Designing a minibinder against a HEPN domain-containing protein

This site on a HEPN domain-containing protein poses a problem of mixed chemistry. Arginines and a lysine lie near acidic groups and aromatic rings, so a binder must cover nonpolar surface while finding partners for the charges it shields from water. All structures and outcomes here come from computation, and no affinity has been measured.

Target sequence: MTFDWSEYLKLARELAGENGSSANEEARLRSSISRAYFAAYCVARKCLIDKGQGIPGGPKGHRYICNFLQESIFEEEKQAGEDLDRLRNRRNQADYDDFMRNLSAVVGDSLNRSVRVISWAQGSH

Starting binder, 65 residues: SMSIPELQAEKNKANEDVLAAMPDTDKIPDEEANARKGPNGLTLKEEMAKLREASQKLKDAIKAA

The two are predicted to dock like this:
């Protein structure tokens, strides 16, 4: 039984809306952004690999998939690439930047984009 | 017209060209990374476009067979 990467989206939603956690709110919100990205990235990656695309391992994989999708003439695929790229940049901010403006709004936008990428990947195009 | 093995080889070569033009790190800004020229004198953006075209040609040929 393989891990269902879309489960990271469920966790991201819980982190964004859950109260009562011992972690401070900003740490939970930053983690939500990161998990939303990884859910979308891993689902999209699996989708492309299942279709025979030779996706590089390691750090190149992130830029490769975003660029590959964004260069599509197929509007839904291009949109998924744009959503994934925005998620990737926000995850980098959440993981490495000391300050993030409008964090709650960024979380909401990140969750919506993650849903769209996953829906695209699972819709069999 | 090209055969499916020839189209597969073309796609594989295009993928290798993308990898050769691609930075090893994700920390380089996208604008800079996409403008970087690889060993063929083409930018990463141009190599990715070639890969998309080769991928589509192969997909179309397989579907037609």
């Amino acid at each position: 039984m393989t891990f269902d990467w879309s489960e990271y989206l469920k966790l991201a939603r819980e982190l964004a809306g859950e109260n009562g956690s011992s972690a401070n709110e900003e740490a939970r919100l930053r983690s939500s952004i990161s998990r939303a990205y990884f859910a979308a990235y891993c689902v999209a990656r699996k989708c492309l690999i299942d279709k025979g695309q030779g996706i590089p391992g390691g750090p190149k994989g992130h830029r490769y998939i975003c660029n590959f999708l964004q260069e599509s003439i197929f509007e839904e695929e291009k949109q998924a690439g744009e959503d994934l790229d925005r998620l990737r940049n926000r995850r980098n901010q959440a993981d490495y930047d000391d300050f993030m403006r409008n964090l709650s709004a960024v979380v909401g936008d990140s969750l919506n984009r993650s849903v769209r990428v996953i829906s695209w990947a699972q819709g069999s195009h | 017209s090209m055969s499916i093995p020839e189209l597969q080889a073309e796609k594989n070569k295009a993928n290798e060209d993308v990898l050769a033009a691609m930075p090893d790190t994700d920390k380089i800004p996208d604008e800079e990374a996409n403008a970087r020229k690889g060993p063929n004198g083409l930018t990463l953006k141009e190599e990715m476009a070639k890969l998309r075209e080769a991928s589509q040609k192969l997909k179309d040929a397989i579907k037609a067979a």

In the starting model, the binder's first helix lies against target Tyr64. The following loop and second helix present acids to target Lys60, Arg63 and Arg88, and the third helix covers target Phe68 and Glu71. Every substitution is in the binder. Each mutant is made from and compared with the current lead, initially this starting design.

Mutant 1. p.Asp24Glu/p.Ile28Val comes out far ahead in the prediction and becomes the current lead. Both loop positions keep their roles: Glu24 forms a salt bridge with target Lys60, and the Val28 backbone hydrogen-bonds to target Arg63. Binder Asp26 gains a hydrogen bond to target Asn92, and binder Leu44 now touches target Arg63 and Asn67, while binder Lys11 and Asn34 lose hydrogen bonds. The loop may sit better, but neither substitution can be credited alone.

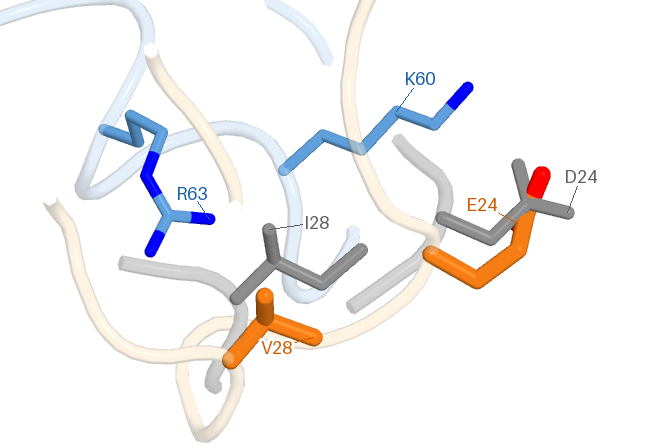
Close-up of p.Asp24Glu/p.Ile28Val with target Lys60 and Arg63, showing old side chains in gray, new ones in orange and target residues in blue. Throughout, dashed lines are the polar contacts of just the one model drawn; the discussion ignores those that don't recur across predictions.

Mutant 2. p.Lys27Trp/p.Val28Arg falls far behind in the prediction, with no reliable binding arrangement. In the lead, Lys27 rests against target Tyr96 and the Val28 backbone engages target Arg63. An arginine so near that positive group may be repelled, and tryptophan may crowd the loop.

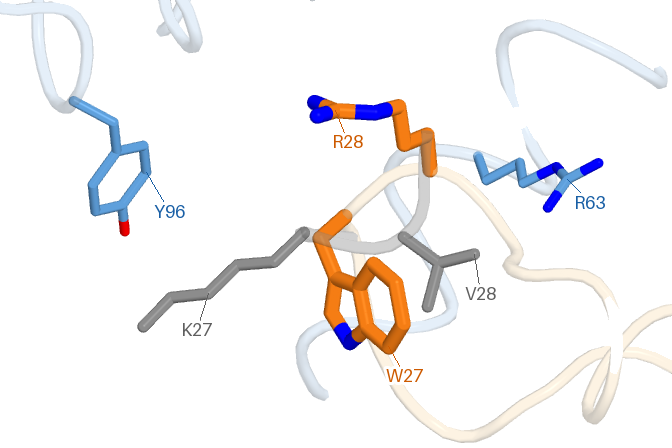
p.Lys27Trp/p.Val28Arg with target Arg63 and Tyr96.

Mutant 3. p.Met22Asp/p.Asp26Leu/p.Leu51Ser is predicted to destabilize the complex severely, leaving the binder's placement uncertain. Met22 and Leu51 both cover target Tyr64 in the lead, while Asp26 pairs with target Arg63, Arg88 and Arg91. Two nonpolar contacts turn polar and a paired charge disappears, any of which could be costly.

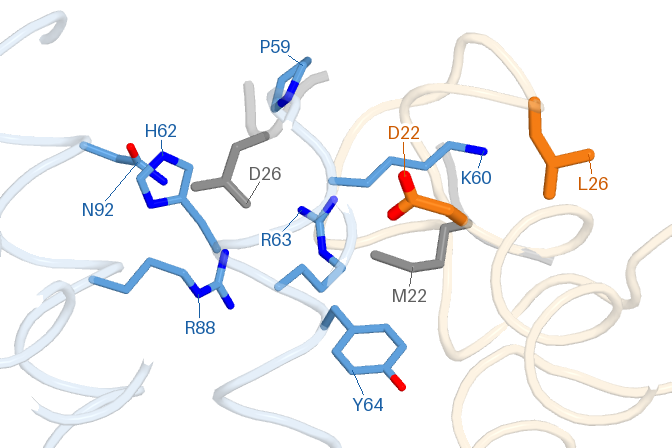
p.Met22Asp/p.Asp26Leu laid onto the lead's pose, with target Lys60, Arg63, Tyr64 and Arg88.

Mutant 4. p.Ala33Leu/p.Arg52Ala is predicted to diminish binding greatly. Leu33 still lies against target Arg63. The clearer change is in the third helix, where Arg52 packed against target Phe68, Glu71 and Ser72, hydrogen-bonded to Ser72 and the Phe68 backbone, and formed a salt bridge with target Glu77. Alanine only grazes Glu71, which plausibly accounts for part of the loss.

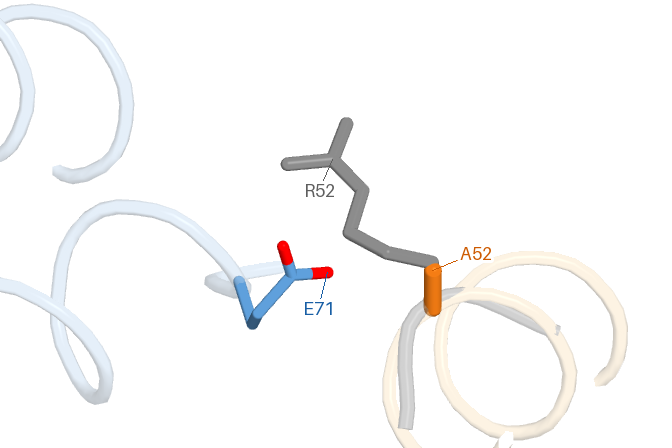
p.Arg52Ala with target Glu71, the old binder laid onto the new pose.

Mutant 5. With p.Asp26Glu/p.Arg52Met, predicted binding drops sharply. Glu26 keeps its charge but pairs only with target Arg88, where aspartate reached three arginines and target Asn92. Met52 retains packing on target Phe68 and Glu71 but cannot replace arginine's polar bonds. The geometry of a charge seems to matter, as well as its sign.

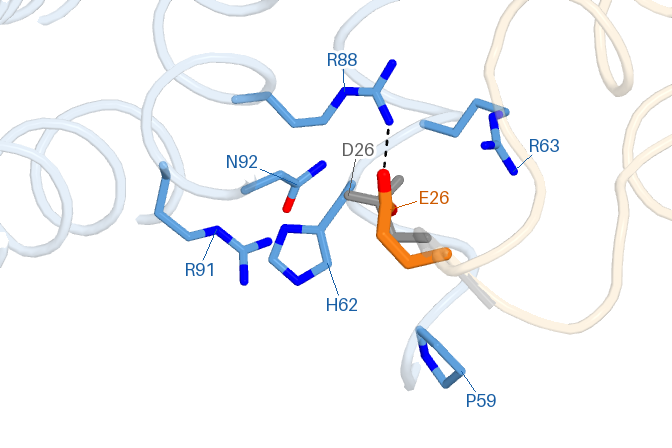
p.Asp26Glu with target Arg63, Arg88, Arg91 and Asn92.

Mutant 6. p.Pro23Asp/p.Pro29Asp/p.Arg52Ile comes out far behind in the prediction, and no dependable complex emerges. The prolines hardly contact the target, but their rings restrict the backbone and may hold the loop in shape. Isoleucine also removes the charge that paired with target Glu77, so the causes cannot be separated.

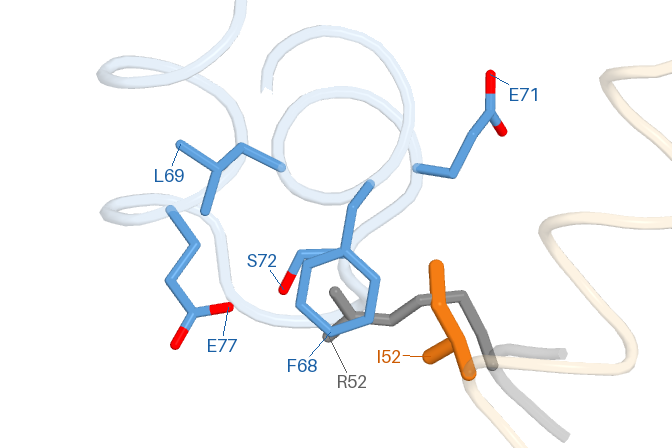
p.Arg52Ile with target Phe68, Glu71, Ser72 and Glu77.

Mutant 7. p.Pro23Ala/p.Pro29Lys is predicted to destabilize the complex greatly. The binder adopts a different pose: positions 23 and 29, formerly brushing target Arg63, now brush target Arg86 and Asn89, respectively. Since only the prolines change, at least one probably helps shape the loop, although the new positive charge could also contribute.

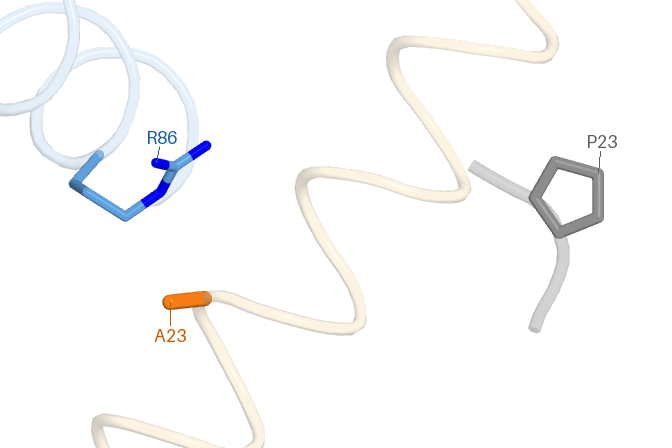
p.Pro23Ala with target Arg86, the old binder laid onto the new pose.

Mutant 8. p.Met22Lys/p.Leu44Thr/p.Leu51Tyr lands far behind in the prediction, without a trustworthy pose. Lysine puts a positive charge where methionine lay against target Lys60 and Arg63. Threonine shortens a side chain that reached target Asn67, and tyrosine may be too large for leucine's place against target Tyr64 and Phe68.

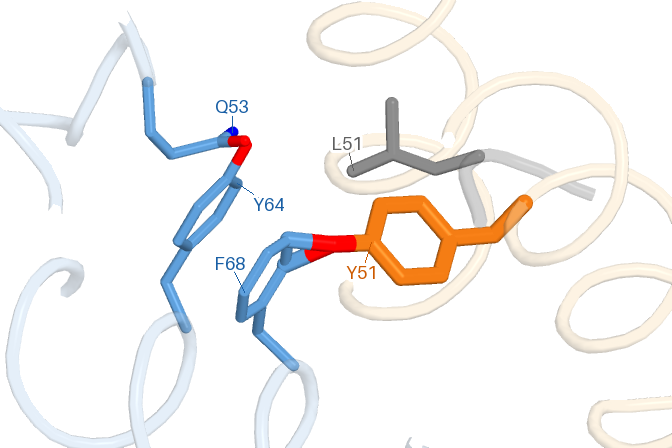
p.Leu51Tyr with target Gln53, Tyr64 and Phe68.

Mutant 9. p.Val18Glu/p.Leu51Met is predicted to diminish binding severely, and the model cannot place the binder with confidence. Both original residues contact target Tyr64, from different helices. Glutamate would be costly to bury against that ring, while methionine, although nonpolar, may not reproduce leucine's branched shape.

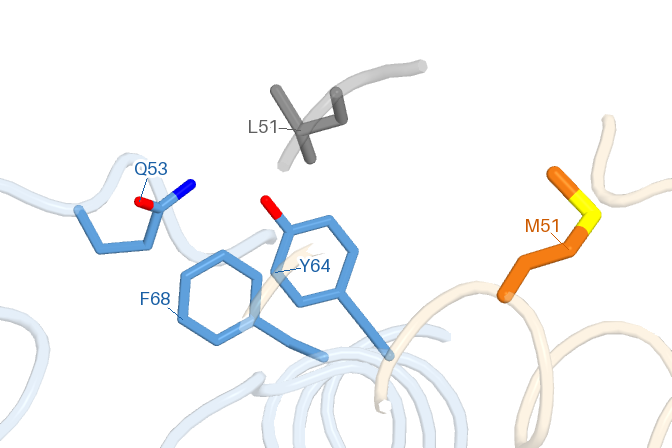
p.Leu51Met laid onto the lead's pose, with target Gln53, Tyr64 and Phe68.

Mutant 10. For p.Pro23Trp/p.Asp26Glu/p.Leu44Tyr, the prediction is far behind the lead and offers no convincing pose. The mutant combines a lost proline, the longer acid that paired with fewer target arginines in mutant 5, and a bulky ring beside target Arg63 and Asn67. Each might disturb the fit.

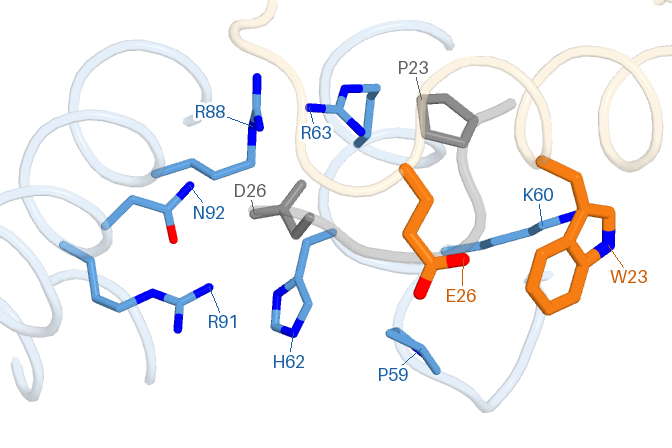
p.Pro23Trp/p.Asp26Glu laid onto the lead's pose, with target Lys60, Arg63, Arg88 and Arg91.

Mutant 11. p.Ala33Met/p.Met48Lys is predicted to destabilize the complex markedly, leaving its geometry unresolved. In the lead, Met48 spans target Tyr64, Asn67, Phe68 and Glu71. Lysine has similar reach but brings a charge to a partly aromatic surface. Methionine at 33 may also need more room than alanine has beside target Arg63.

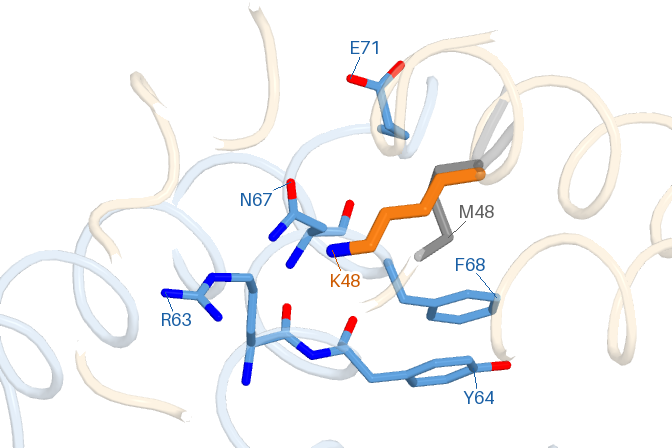
p.Met48Lys laid onto the lead's pose, with target Tyr64, Asn67, Phe68 and Glu71.

Mutant 12. p.Asn15Gln/p.Asp30Ile/p.Arg52Lys trails far behind in the prediction, with no credible docking. Asn15 hydrogen-bonds to target Tyr64 and the Gly54 backbone, which a longer amide may overshoot. Isoleucine removes Asp30's salt bridges to target Arg63 and Arg88, though it also removes a like charge near target Asp85. Lysine at 52 stays positive but offers fewer hydrogen-bond donors.

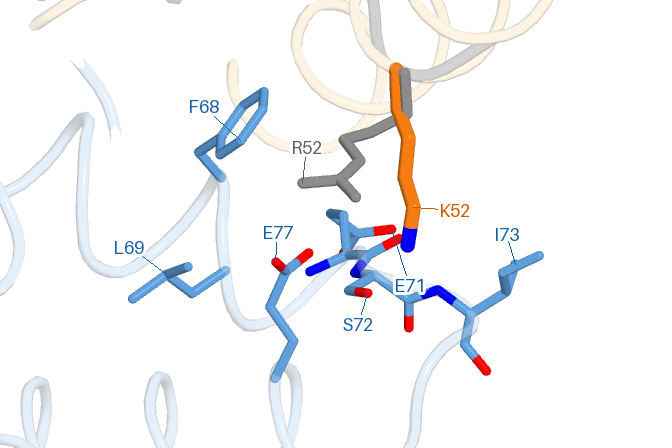
p.Arg52Lys laid onto the lead's pose, with target Phe68, Glu71, Ser72 and Glu77.

Mutant 13. p.Leu19Met/p.Val28Asn/p.Arg52Asn is predicted to diminish binding greatly, and the pose is again doubtful. Leu19 fits against target Pro56 and Tyr64, while Val28 bonds through its backbone, so the effects of replacing them are hard to judge. Asparagine at 52 is neutral and probably too short to reach target Glu77.

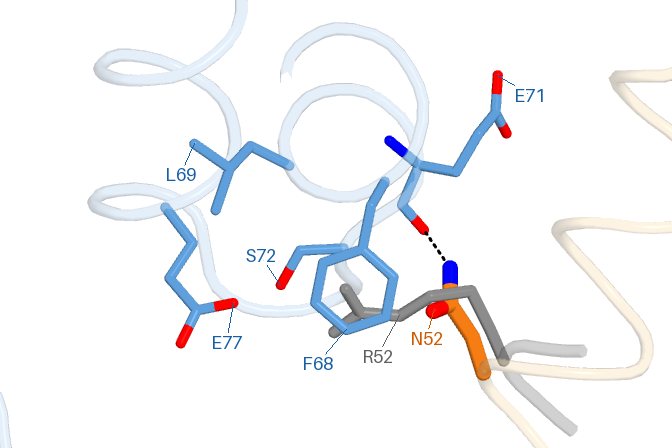
p.Arg52Asn with target Phe68, Glu71, Ser72 and Glu77.

Mutant 14. p.Glu24Asp/p.Leu44Tyr/p.Met48Val comes out behind in the prediction. Asp24 keeps the salt bridge to target Lys60, and Tyr44 fits against target Arg63 while hydrogen-bonding to Asn67, so tyrosine can be accommodated here. Val48, however, only skims target Asn67 and Glu71 and loses both aromatic contacts. Binder Lys45 also loses its salt bridge to Glu71. Thinner packing is a likely contributor.

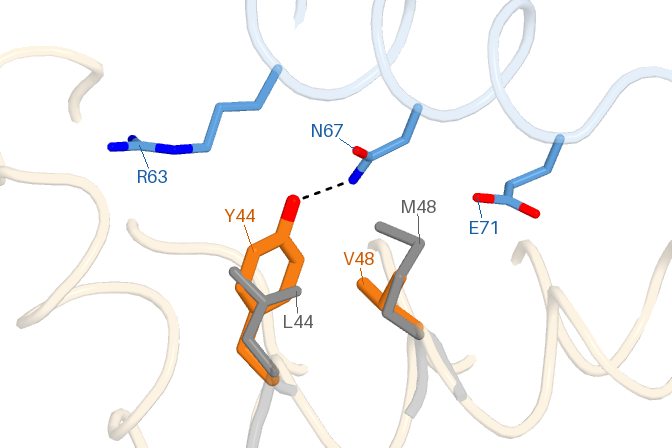
p.Leu44Tyr/p.Met48Val with target Arg63, Asn67 and Glu71, the old binder laid onto the new pose.

Mutant 15. p.Met22Arg/p.Met48Glu is predicted to destabilize the complex severely, and no firm pose results. Each methionine gives way to a charge matching its neighbors: arginine near target Lys60 and Arg63, glutamate near target Glu71. Repulsion may add to the cost of losing nonpolar cover over target Tyr64.

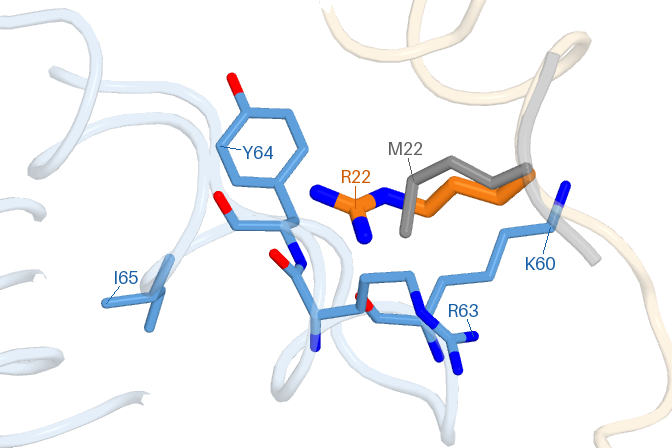
p.Met22Arg laid onto the lead's pose, with target Lys60, Arg63 and Tyr64.

Mutant 16. p.Glu24Asp/p.Arg52Ile is predicted to diminish binding. Asp24 still pairs with target Lys60, and Ile52 packs against target Phe68 and Glu71 without arginine's hydrogen bonds or salt bridge. New contacts from binder Lys11, Asn34 and Gln56 evidently do not compensate. This drop is smaller than in the earlier Arg52 mutants, suggesting that their accompanying substitutions may also have hurt.

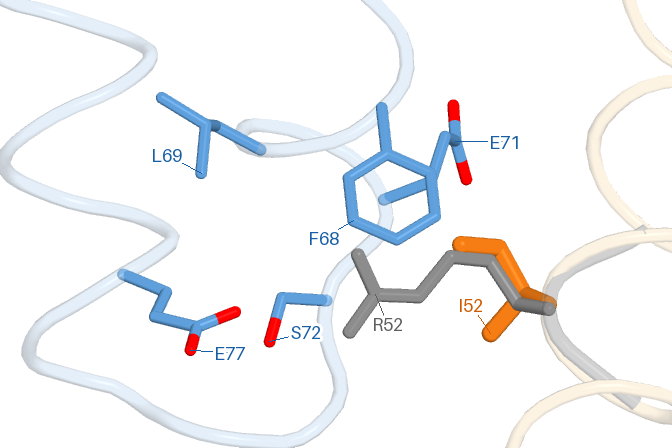
p.Arg52Ile with target Phe68, Glu71, Ser72 and Glu77.

Mutant 17. p.Glu47Asn/p.Ser55Thr/p.Lys59Glu is predicted to boost binding and becomes the current lead. Positions 47 and 59 have no steady target contact before or after, while Thr55 grazes target Phe68 as well as Gln53. Binder Lys11 and Asn34 regain hydrogen bonds to target Gln53 and Asn67, and binder Gln56 meets target Ile73, while binder Asp26, Lys27 and Leu44 each lose a contact. The same gains appeared in mutant 16, so the contacts do not clearly explain the improvement.

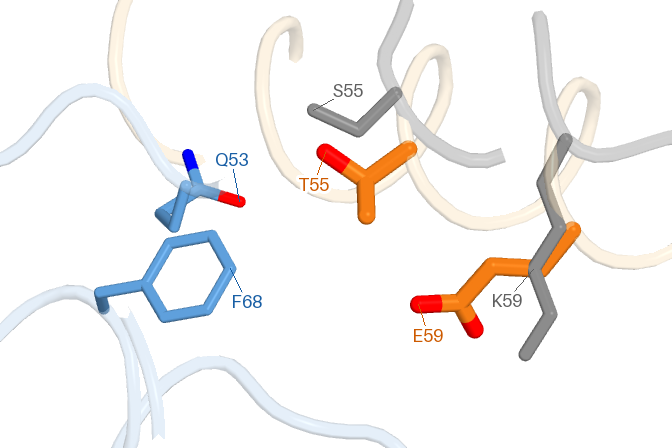
p.Ser55Thr/p.Lys59Glu with target Gln53 and Phe68.

Mutant 18. p.Asp26Arg/p.Val28Ile comes out far behind the current lead in the prediction. Arg26 hydrogen-bonds to target Asn92 and Tyr96 but gives up the salt bridges to target Arg63 and Arg88. Ile28, the starting residue, keeps the backbone bond to Arg63. Reversing a charge among arginines is the likelier cause, though it is not tested alone.

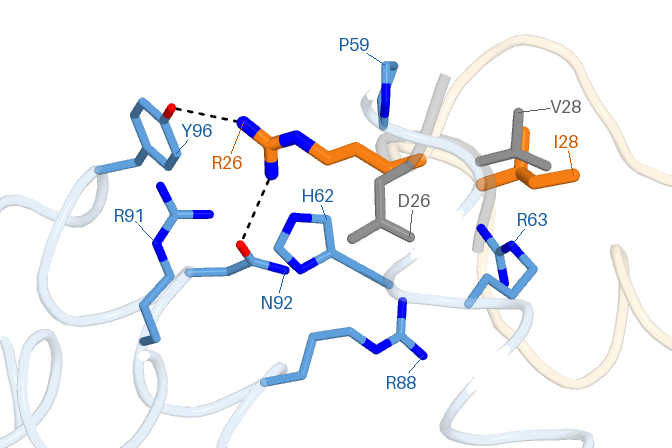
p.Asp26Arg/p.Val28Ile with target Arg63, Arg88, Asn92 and Tyr96.

Mutant 19. p.Val18Gln/p.Ala33Asn/p.Arg52Ile is predicted to destabilize the complex greatly, with no secure placement of the binder. Polar amides replace small nonpolar groups against target Tyr64 and Arg63, and isoleucine again removes the partner of target Glu77. The amides may add a burial cost to that loss.

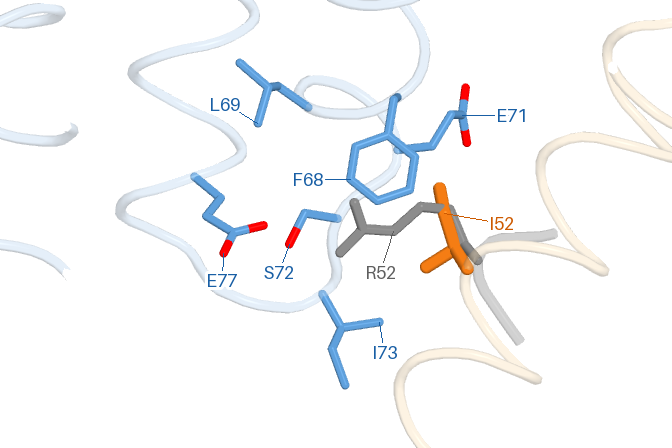
p.Arg52Ile with target Phe68, Glu71, Ser72 and Glu77.

The best design overall is mutant 17, which carries p.Asp24Glu/p.Ile28Val/p.Glu47Asn/p.Ser55Thr/p.Lys59Glu. It comes out far ahead of the start in the prediction, and its interface is modelled with confidence.

Final binder: SMSIPELQAEKNKANEDVLAAMPETDKVPDEEANARKGPNGLTLKENMAKLREATQKLEDAIKAA

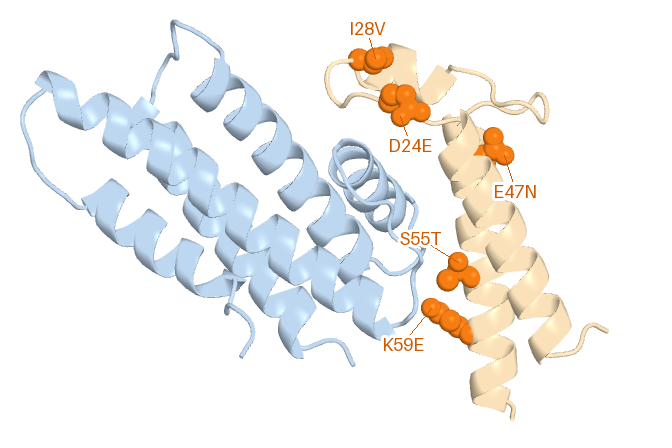
The final complex, with the target in pale blue, the binder in pale orange and side chains that differ from the start as orange spheres.

The predictions favor a binder that covers target Tyr64 and Phe68 with well-fitted nonpolar side chains, here Val18, Leu19, Met22, Met48 and Leu51, with Asn15 hydrogen-bonding alongside. They favor acids facing the basic patch: binder Asp26 and Asp30 for target Arg63 and Arg88, and binder Glu24 for target Lys60. On the acidic side, they favor binder Arg52, which combines packing, hydrogen bonds and a salt bridge to target Glu77, with binder Lys45 pairing with target Glu71. The binder's loop fares best with both prolines and Val28, and nearby position 33 with alanine.

The predictions disfavor polar or charged groups on the aromatic patch, positive charges facing the target's arginines, and a shorter side chain at binder position 48. Even conservative replacements at binder positions 26 and 52 appear only in mutants that fall behind. Because every mutant changes several residues, these preferences are inferences from recurring patterns.